# Mutating a minibinder against a Schlafen AlbA-2 domain

The target is a Schlafen AlbA-2 domain-containing protein from an unclassified Brachybacterium.

Target sequence: METQELVDDLRRRGVETTRVELKAAAGGLPKSTVETLSAFANARGGTLLLDIDNDLRPVDADVEALRDALSRMASTDLVPPLRGEIDIEVIDGKHRIVRFDVPEVPLEDKPCYVSTRGRYHGSFIRSGEGDHRLTRR

Starting binder: DDDVGLMVSPDTGIMVFLEPGPSDEEIERAVEVAVEEARKHGVRDAEARARRAAAESLRRLGRDKVIIRVPIR

Predicted complex (target, then binder):
């Protein structure tokens, strides 16, 4: 789906789906974004939009810096690294946002986890709560 | 901590994963975890499905990567 159409659809339906995440990122890429990437990769994938808030208002952050930070995060902070293009898109004829369509990793590559936290503490799932668990010893 | 990781959601189902190279006992324990979770979610034939998933994982991925997935939708 083209980015303008996606944003228009979200404005009509709201952002209640578990497959689209919006982050204003006005102060830069939040560190918690890596958890969102892990969760999308471990489930059915999803779309991350930066420089747009949950009221679907553009924020005017530094989108090139956000794209570059997201690219580094996707390639260096996760095991396995995530593939895919991270694009700067124009919406409403003038506002720039960042879009990343995060793929589901193949089953053999799951869990996709935050490298510094390990497989158990660094693996996330998106189900409205963002949950992962260790079981008993 | 333990050698068994557990993820549960409507989108993924029940997913149980092990550190690489598990023993037969560790695989059996992972199956039991998957069965327990599947039963909590009302999955029919939970034991048969979990054992089938474990066998498929071993066939496709070997012992270096054991992942048991049981859908719950």
């Amino acid at each position: 789906m083209e980015t303008q159409e996606l944003v228009d659809d979200l404005r009509r339906r709201g952002v209640e789906t578990t497959r689209v995440e919006l982050k204003a990122a006005a102060g830069g890429l939040p560190k918690s974004t890596v958890e969102t990437l892990s969760a999308f990769a471990n489930a059915r994938g999803g779309t991350l939009l930066l420089d747009i808030d949950n009221d679907l208002r553009p924020v005017d952050a530094d989108v090139e810096a956000l794209r570059d930070a997201l690219s580094r995060m996707a390639s260096t902070d996760l095991v396995p690294p995530l593939r895919g293009e991270i694009d700067i898109e124009v919406i409403d004829g003038k506002h720039r946002i960042v879009r990343f369509d995060v793929p589901e990793v193949p089953l053999e590559d799951k869990p996709c986890y935050v490298s510094t936290r390990g497989r158990y503490h660094g693996s996330f799932i998106r189900s409205g709560e963002g949950d992962h668990r260790l079981t008993r010893r | 901590d333990d050698d068994v990781g557990l993820m549960v959601s409507p989108d993924t189902g029940i997913m149980v994963f092990l550190e690489p190279g598990p023993s037969d006992e560790e695989i059996e324990r992972a199956v039991e975890v998957a069965v327990e979770e599947a039963r909590k979610h009302g999955v029919r034939d939970a034991e048969a499905r979990a054992r089938r998933a474990a066998a498929e994982s071993l066939r496709r991925l070997g012992r270096d990567k054991v992942i048991i997935r049981v859908p719950i939708r």

All structures and binding effects here are predicted by computation, not measured at the bench.

## Asp2Glu

Binder Asp2, in the N-terminal loop, only grazes target Arg137. Asp2Glu leaves an equally good predicted binder. The longer side chain forms a salt bridge with target Arg136, perhaps too exposed to matter. The starting design remains the parent sequence.

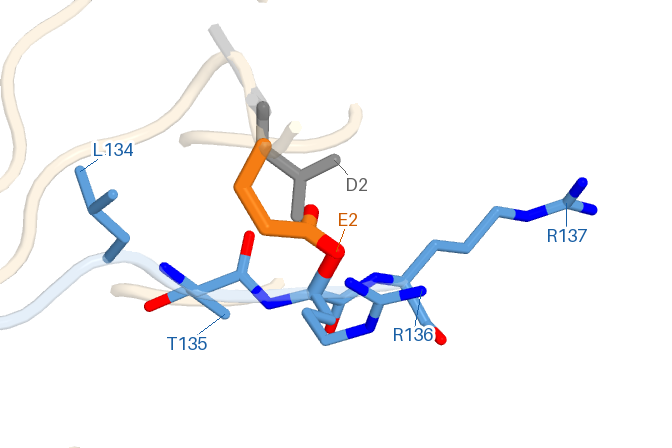
Asp2Glu beside target Arg136 and Arg137, with the old side chain gray, the new one orange and target residues blue. Dashes in these pictures mark polar contacts in a single prediction; the description keeps to bonds found in a majority of the models.

## Arg29Glu

Arg29, on the binder's first helix, hydrogen-bonds to the backbone of target Arg137. Predicted binding is essentially unaffected by the mutation. Glutamate finds no lasting partner, so the original bond seems dispensable. The parent stays.

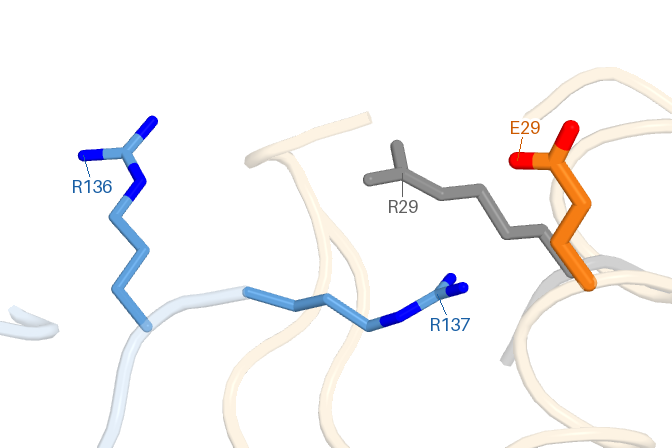
Arg29Glu with target Arg136 and Arg137.

## Leu6Val

Leu6, in the binder's first strand, brushes target Arg133 and Thr135. After Leu6Val, the binder is predicted to bind tighter. Val6 pairs backbone to backbone with target Thr135 and packs against Arg137, while binder Met7 gains target Ile125 and binder Ser9 bonds to the backbone of target Arg126. Beta-branched residues favor extended backbones, so valine probably steadies the strand pairing. This variant becomes the parent.

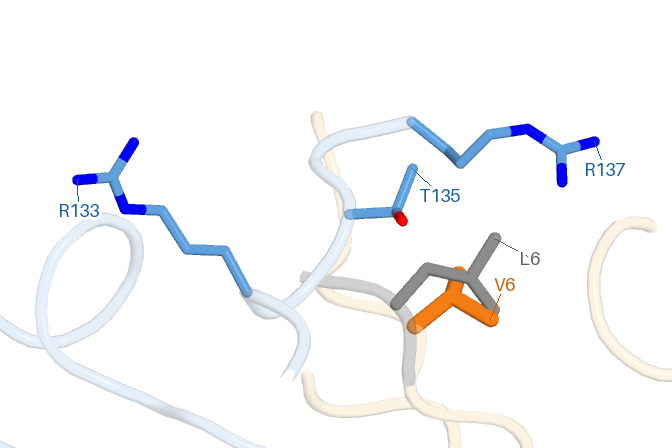
Leu6Val with target Arg133, Thr135 and Arg137.

## Val4Met/Val8Leu/Arg69Ile

Binder Val4 makes backbone and packing contacts with target Arg137, and its strand neighbor Val8 skims target Ile125. Arg69, in the binder's third strand, rests on target Leu107 near the like-charged Arg44. Together the mutations destabilize the modelled complex, and no reliable pose emerges. Losing two beta-branched residues may loosen the first strand, but the effects cannot be separated.

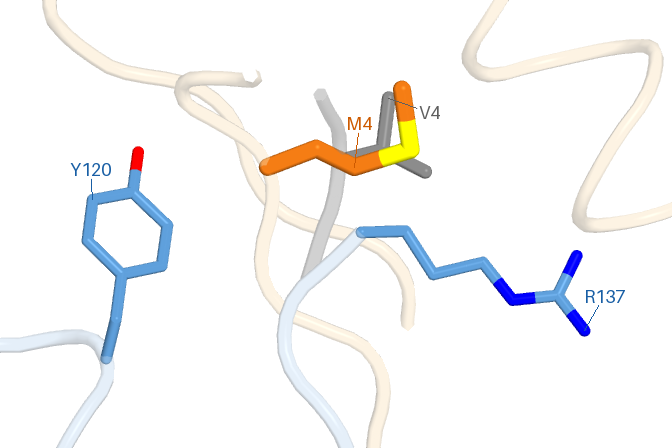
Val4Met with target Tyr120 and Arg137.

## Met15Leu

Met15, in the binder's second strand, lies against target Lys110. Met15Leu leaves a weaker predicted binder. Leucine keeps that contact, but binder Phe17 trades target Lys110 for Arg119 and Tyr120, and binder Ser9 loses its bond to target Arg126. In this background, leucine may seat the sheet less well.

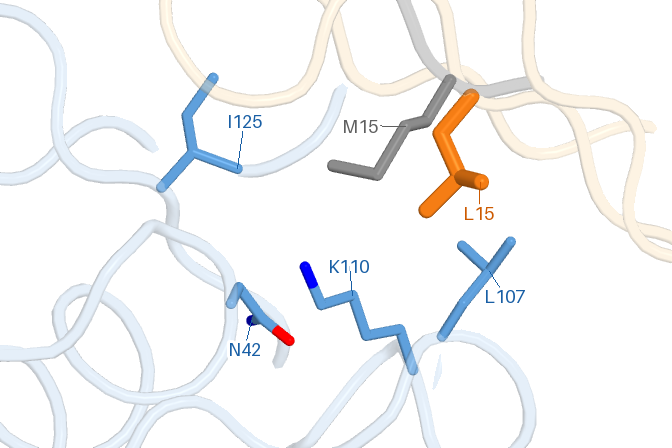
Met15Leu among target Asn42, Leu107, Lys110 and Ile125.

## Thr12Asp

Thr12, also in the binder's second strand, sits against target Ala43. Predicted binding is greatly diminished by aspartate, and the binder's placement becomes uncertain. Pressing a carboxylate against alanine probably costs hydration with little in return.

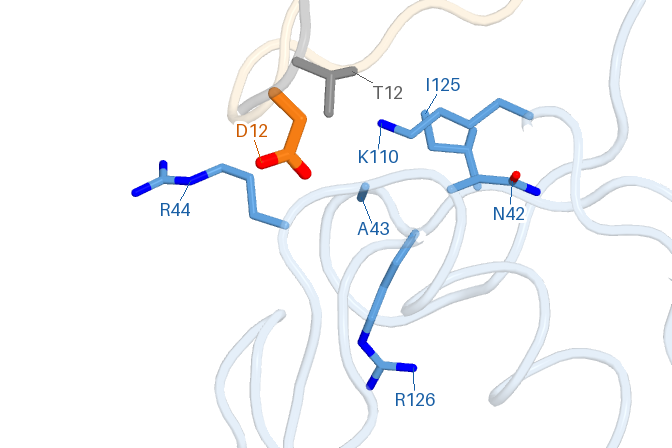
Thr12Asp near target Asn42, Ala43 and Arg44.

## Ser9Tyr

Binder Ser9 touches target Ile125 and hydrogen-bonds to the Arg126 backbone. After Ser9Tyr, the binder is expected to bind more loosely. No dependable arrangement is found, plausibly because the ring is too large for a site so near the target's main chain.

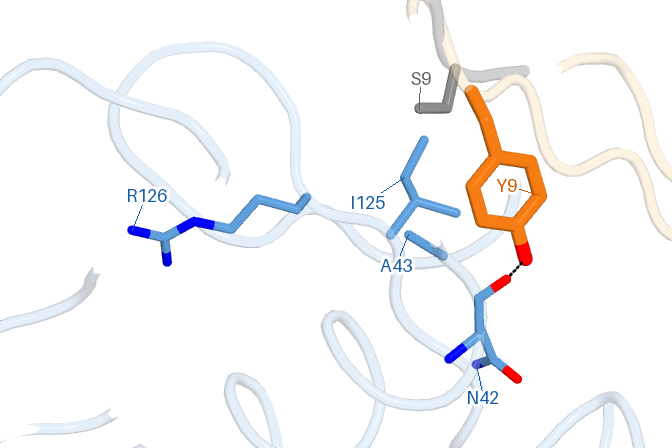
Ser9Tyr with target Ile125 and Arg126.

## Glu37Gln

Glu37, on the binder's first helix, forms a salt bridge with target Arg137. The mutation destabilizes the predicted complex. Glutamine makes no persistent contact, and binder Val4 and Val6 lose their backbone bonds to target Arg137 and Thr135. The charge seems to hold the target's C-terminal segment in place for pairing.

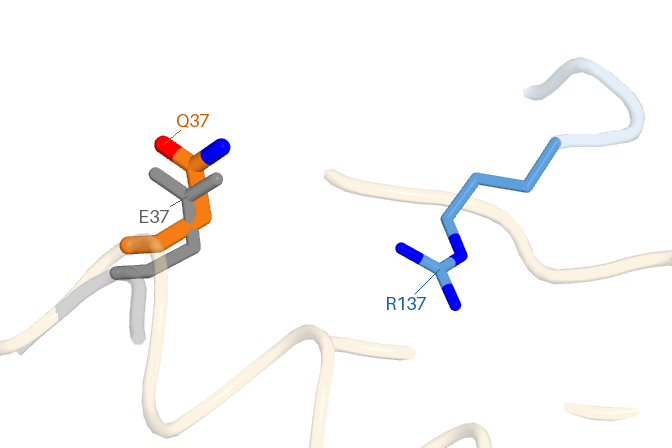
Glu37Gln with target Arg137.

## Asp3Ser/Val6Gly/Phe17Leu

Binder Asp3 lightly touches target Tyr120 and Arg137, binder Val6 pairs with target Thr135, and binder Phe17 nestles against target Lys110, Pro111 and Leu134. The three mutations leave a much weaker predicted binder, with no well-defined pose. Glycine could slacken the strand and leucine could underfill the aromatic site, though neither is tested alone.

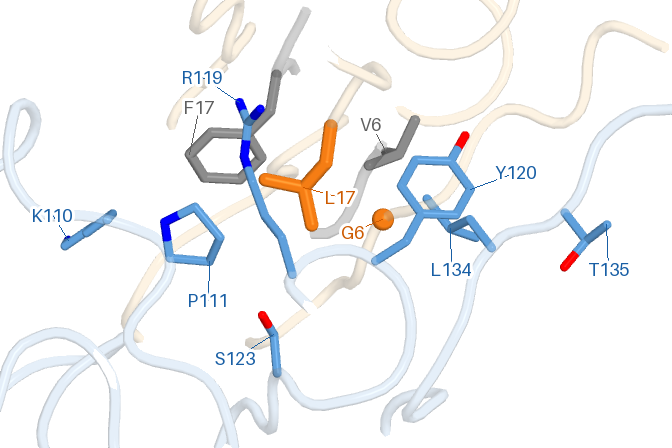
Phe17Leu and Val6Gly near target Lys110, Pro111, Leu134 and Thr135.

## Ile67Glu

Ile67, in the binder's third strand, covers target Leu107 and Glu108. Computed binding is sharply diminished by glutamate, and the docking is unresolved. The likely problem is twofold: a hydrophobic contact goes, and a negative charge arrives beside another.

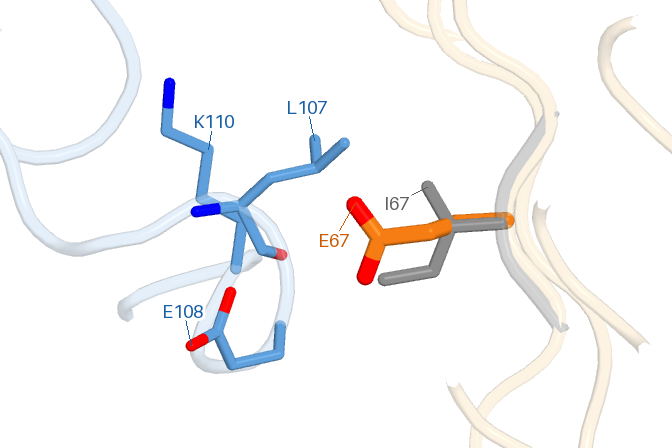
Ile67Glu, laid onto the parent's pose, with target Leu107, Glu108 and Lys110.

## Phe17Trp

Binder Phe17 occupies the patch formed by target Lys110, Pro111 and Leu134. After Phe17Trp, the binder is predicted to bind more loosely. The model settles on no clear pose, and the indole may simply be too big.

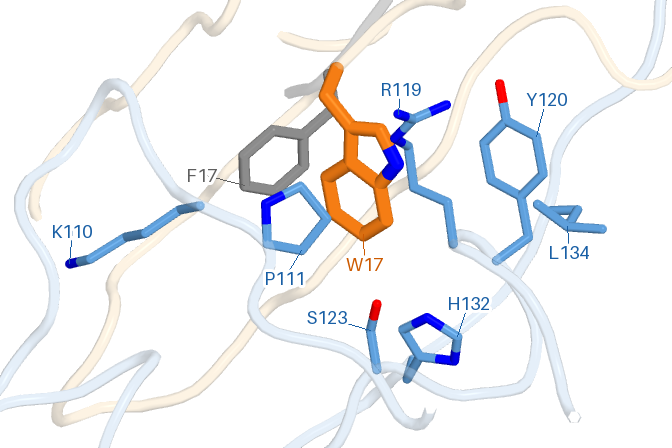
Phe17Trp among target Lys110, Pro111, Tyr120 and Leu134.

## Thr12Phe

The parent's Thr12 contacts target Ala43. Phenylalanine here destabilizes the modelled complex, leaving no trustworthy geometry. Taken with aspartate, this suggests a site suited to compact, uncharged side chains.

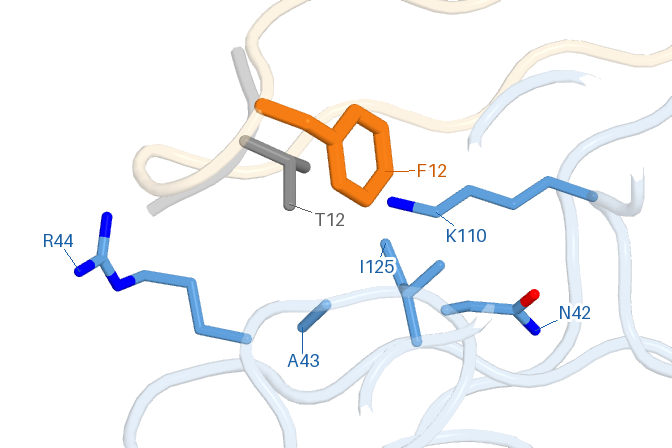
Thr12Phe near target Asn42, Ala43 and Arg44.

## Val4Tyr

Binder Val4 both pairs with and leans on target Arg137. Val4Tyr leaves a weaker predicted binder. The ring still meets Arg137, but the backbone bond disappears, as does the bond from binder Ser9 to target Arg126. Strand pairing appears to count for more here than side-chain bulk.

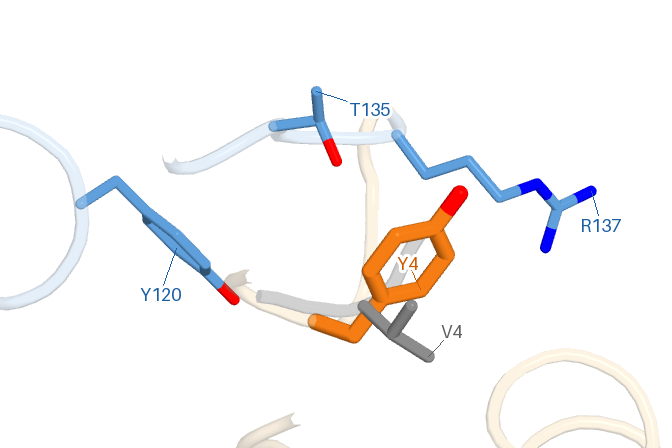
Val4Tyr with target Tyr120, Thr135 and Arg137.

## Val4Leu/Phe17Leu/Glu56Asp

Binder Val4 holds target Arg137, binder Phe17 fills the patch around target Pro111, and Glu56, on the binder's second helix, has no regular partner. Predicted binding is greatly diminished by the combination, and no convincing pose remains. Both variants containing Phe17Leu fare very poorly, but each also removes a first-strand valine, so the cause is ambiguous.

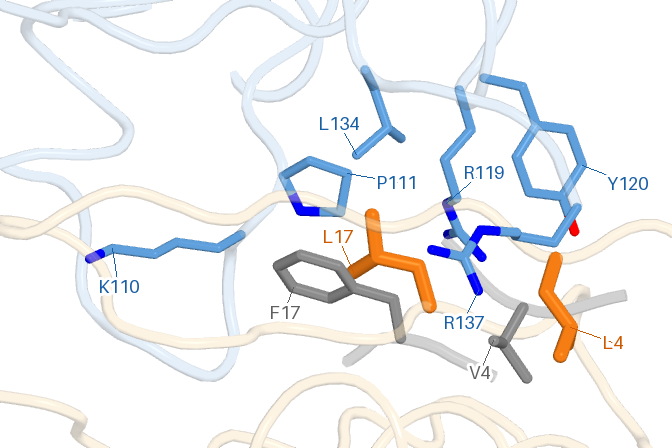
Phe17Leu and Val4Leu with target Lys110, Pro111, Leu134 and Arg137.

## Val4Ile/Asp11Glu/Thr12Val

Binder Val4 pairs with target Arg137, the binder's loop residue Asp11 packs and makes a backbone hydrogen bond with target Arg44, and binder Thr12 touches target Ala43. After these mutations, the binder is expected to bind tighter.

Ile4 retains the backbone pairing, and Glu11 and Val12 still lie against target Arg44 and Ala43, although the bond from binder Ser9 to target Arg126 drops out. The contacts do not explain the gain, and no single mutation can be credited. Isoleucine does preserve beta-branching, and valine is a nonpolar match for threonine's shape. This variant becomes the parent.

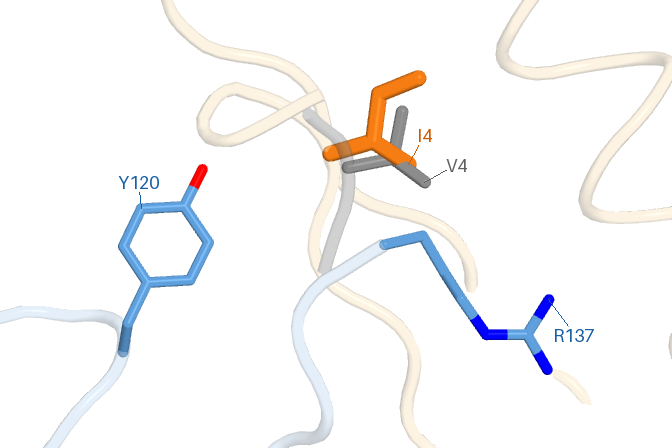
Val4Ile with target Tyr120 and Arg137.

## Met15Leu

Binder Met15 still rests on target Lys110 in the new parent. Here leucine stabilizes the predicted complex. It only skims target Asn42, Leu107, Lys110 and Ile125, but binder Ser9 recovers its bond to target Arg126, and binder Lys65 packs against target Glu108.

The same mutation was unfavorable before Val4Ile/Asp11Glu/Thr12Val, so its effect depends on background, perhaps through how the sheet settles. It is carried into the parent.

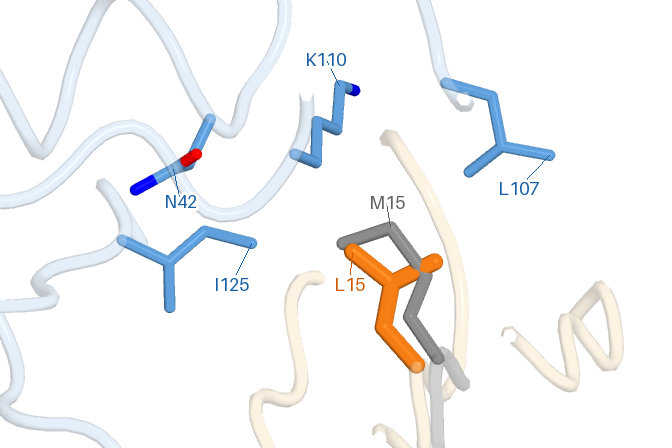
Met15Leu with target Asn42, Leu107, Lys110 and Ile125.

## Leu61Asn

Leu61, on the binder's second helix, packs against target Glu108. Leu61Asn leaves a far weaker predicted binder. Asparagine hardly reaches Glu108, and the first strand slips by two residues: binder Ile4 now pairs with target Thr135, and binder Val6 with target Arg133. Leucine may brace the overall orientation, though the contacts do not show how the effect travels so far.

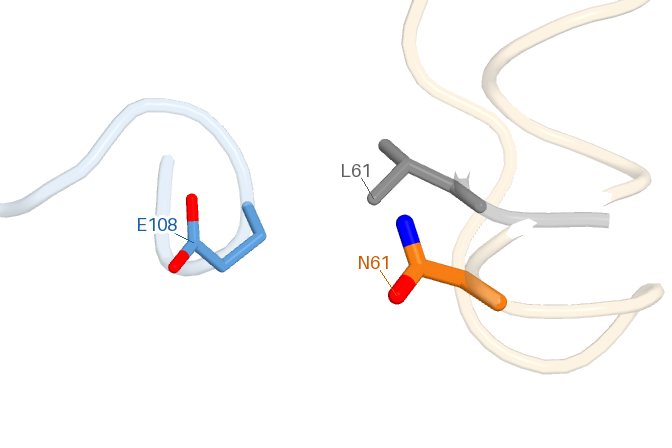
Leu61Asn with target Glu108.

## What this target wants

The best design carries Val4Ile/Leu6Val/Asp11Glu/Thr12Val/Met15Leu and is predicted to bind far better than the start.

Final binder: DDDIGVMVSPEVGILVFLEPGPSDEEIERAVEVAVEEARKHGVRDAEARARRAAAESLRRLGRDKVIIRVPIR

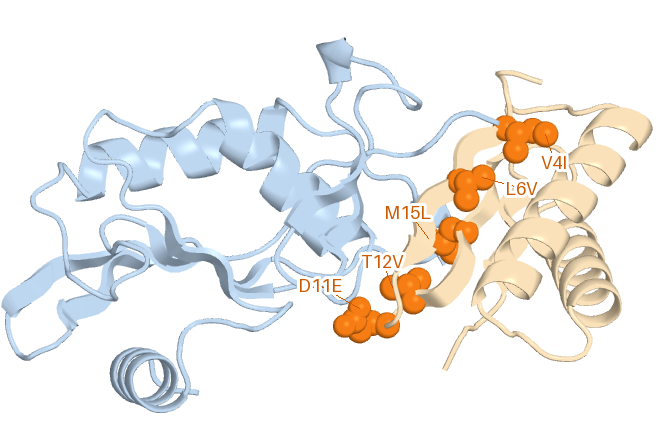
The final complex, with the target pale blue, the binder pale orange and side chains that differ from the start as orange spheres.

The predictions favor a binder strand that pairs with target Thr135 and Arg137, with beta-branched residues at binder positions 4 and 6. They also favor negative charge beside target Arg137, supplied by binder Glu37 and, in the final model, Glu36.

Further along, they favor a small residue at binder position 9, against target Ile125 and Arg126, and a compact, uncharged one at position 12, against target Ala43. Phenylalanine is preferred at binder position 17, against target Lys110, Pro111 and Leu134, and hydrophobic side chains at 61 and 67, over target Leu107 and Glu108. Leucine at binder position 15 helps only in the later background. Binder Met7 and Glu19 also contact the target, but are never varied.

The models disfavor bulky rings at binder positions 4, 9 and 12, tryptophan at 17, acids at 12 and 67, asparagine at 61, and loss of the charge at 37.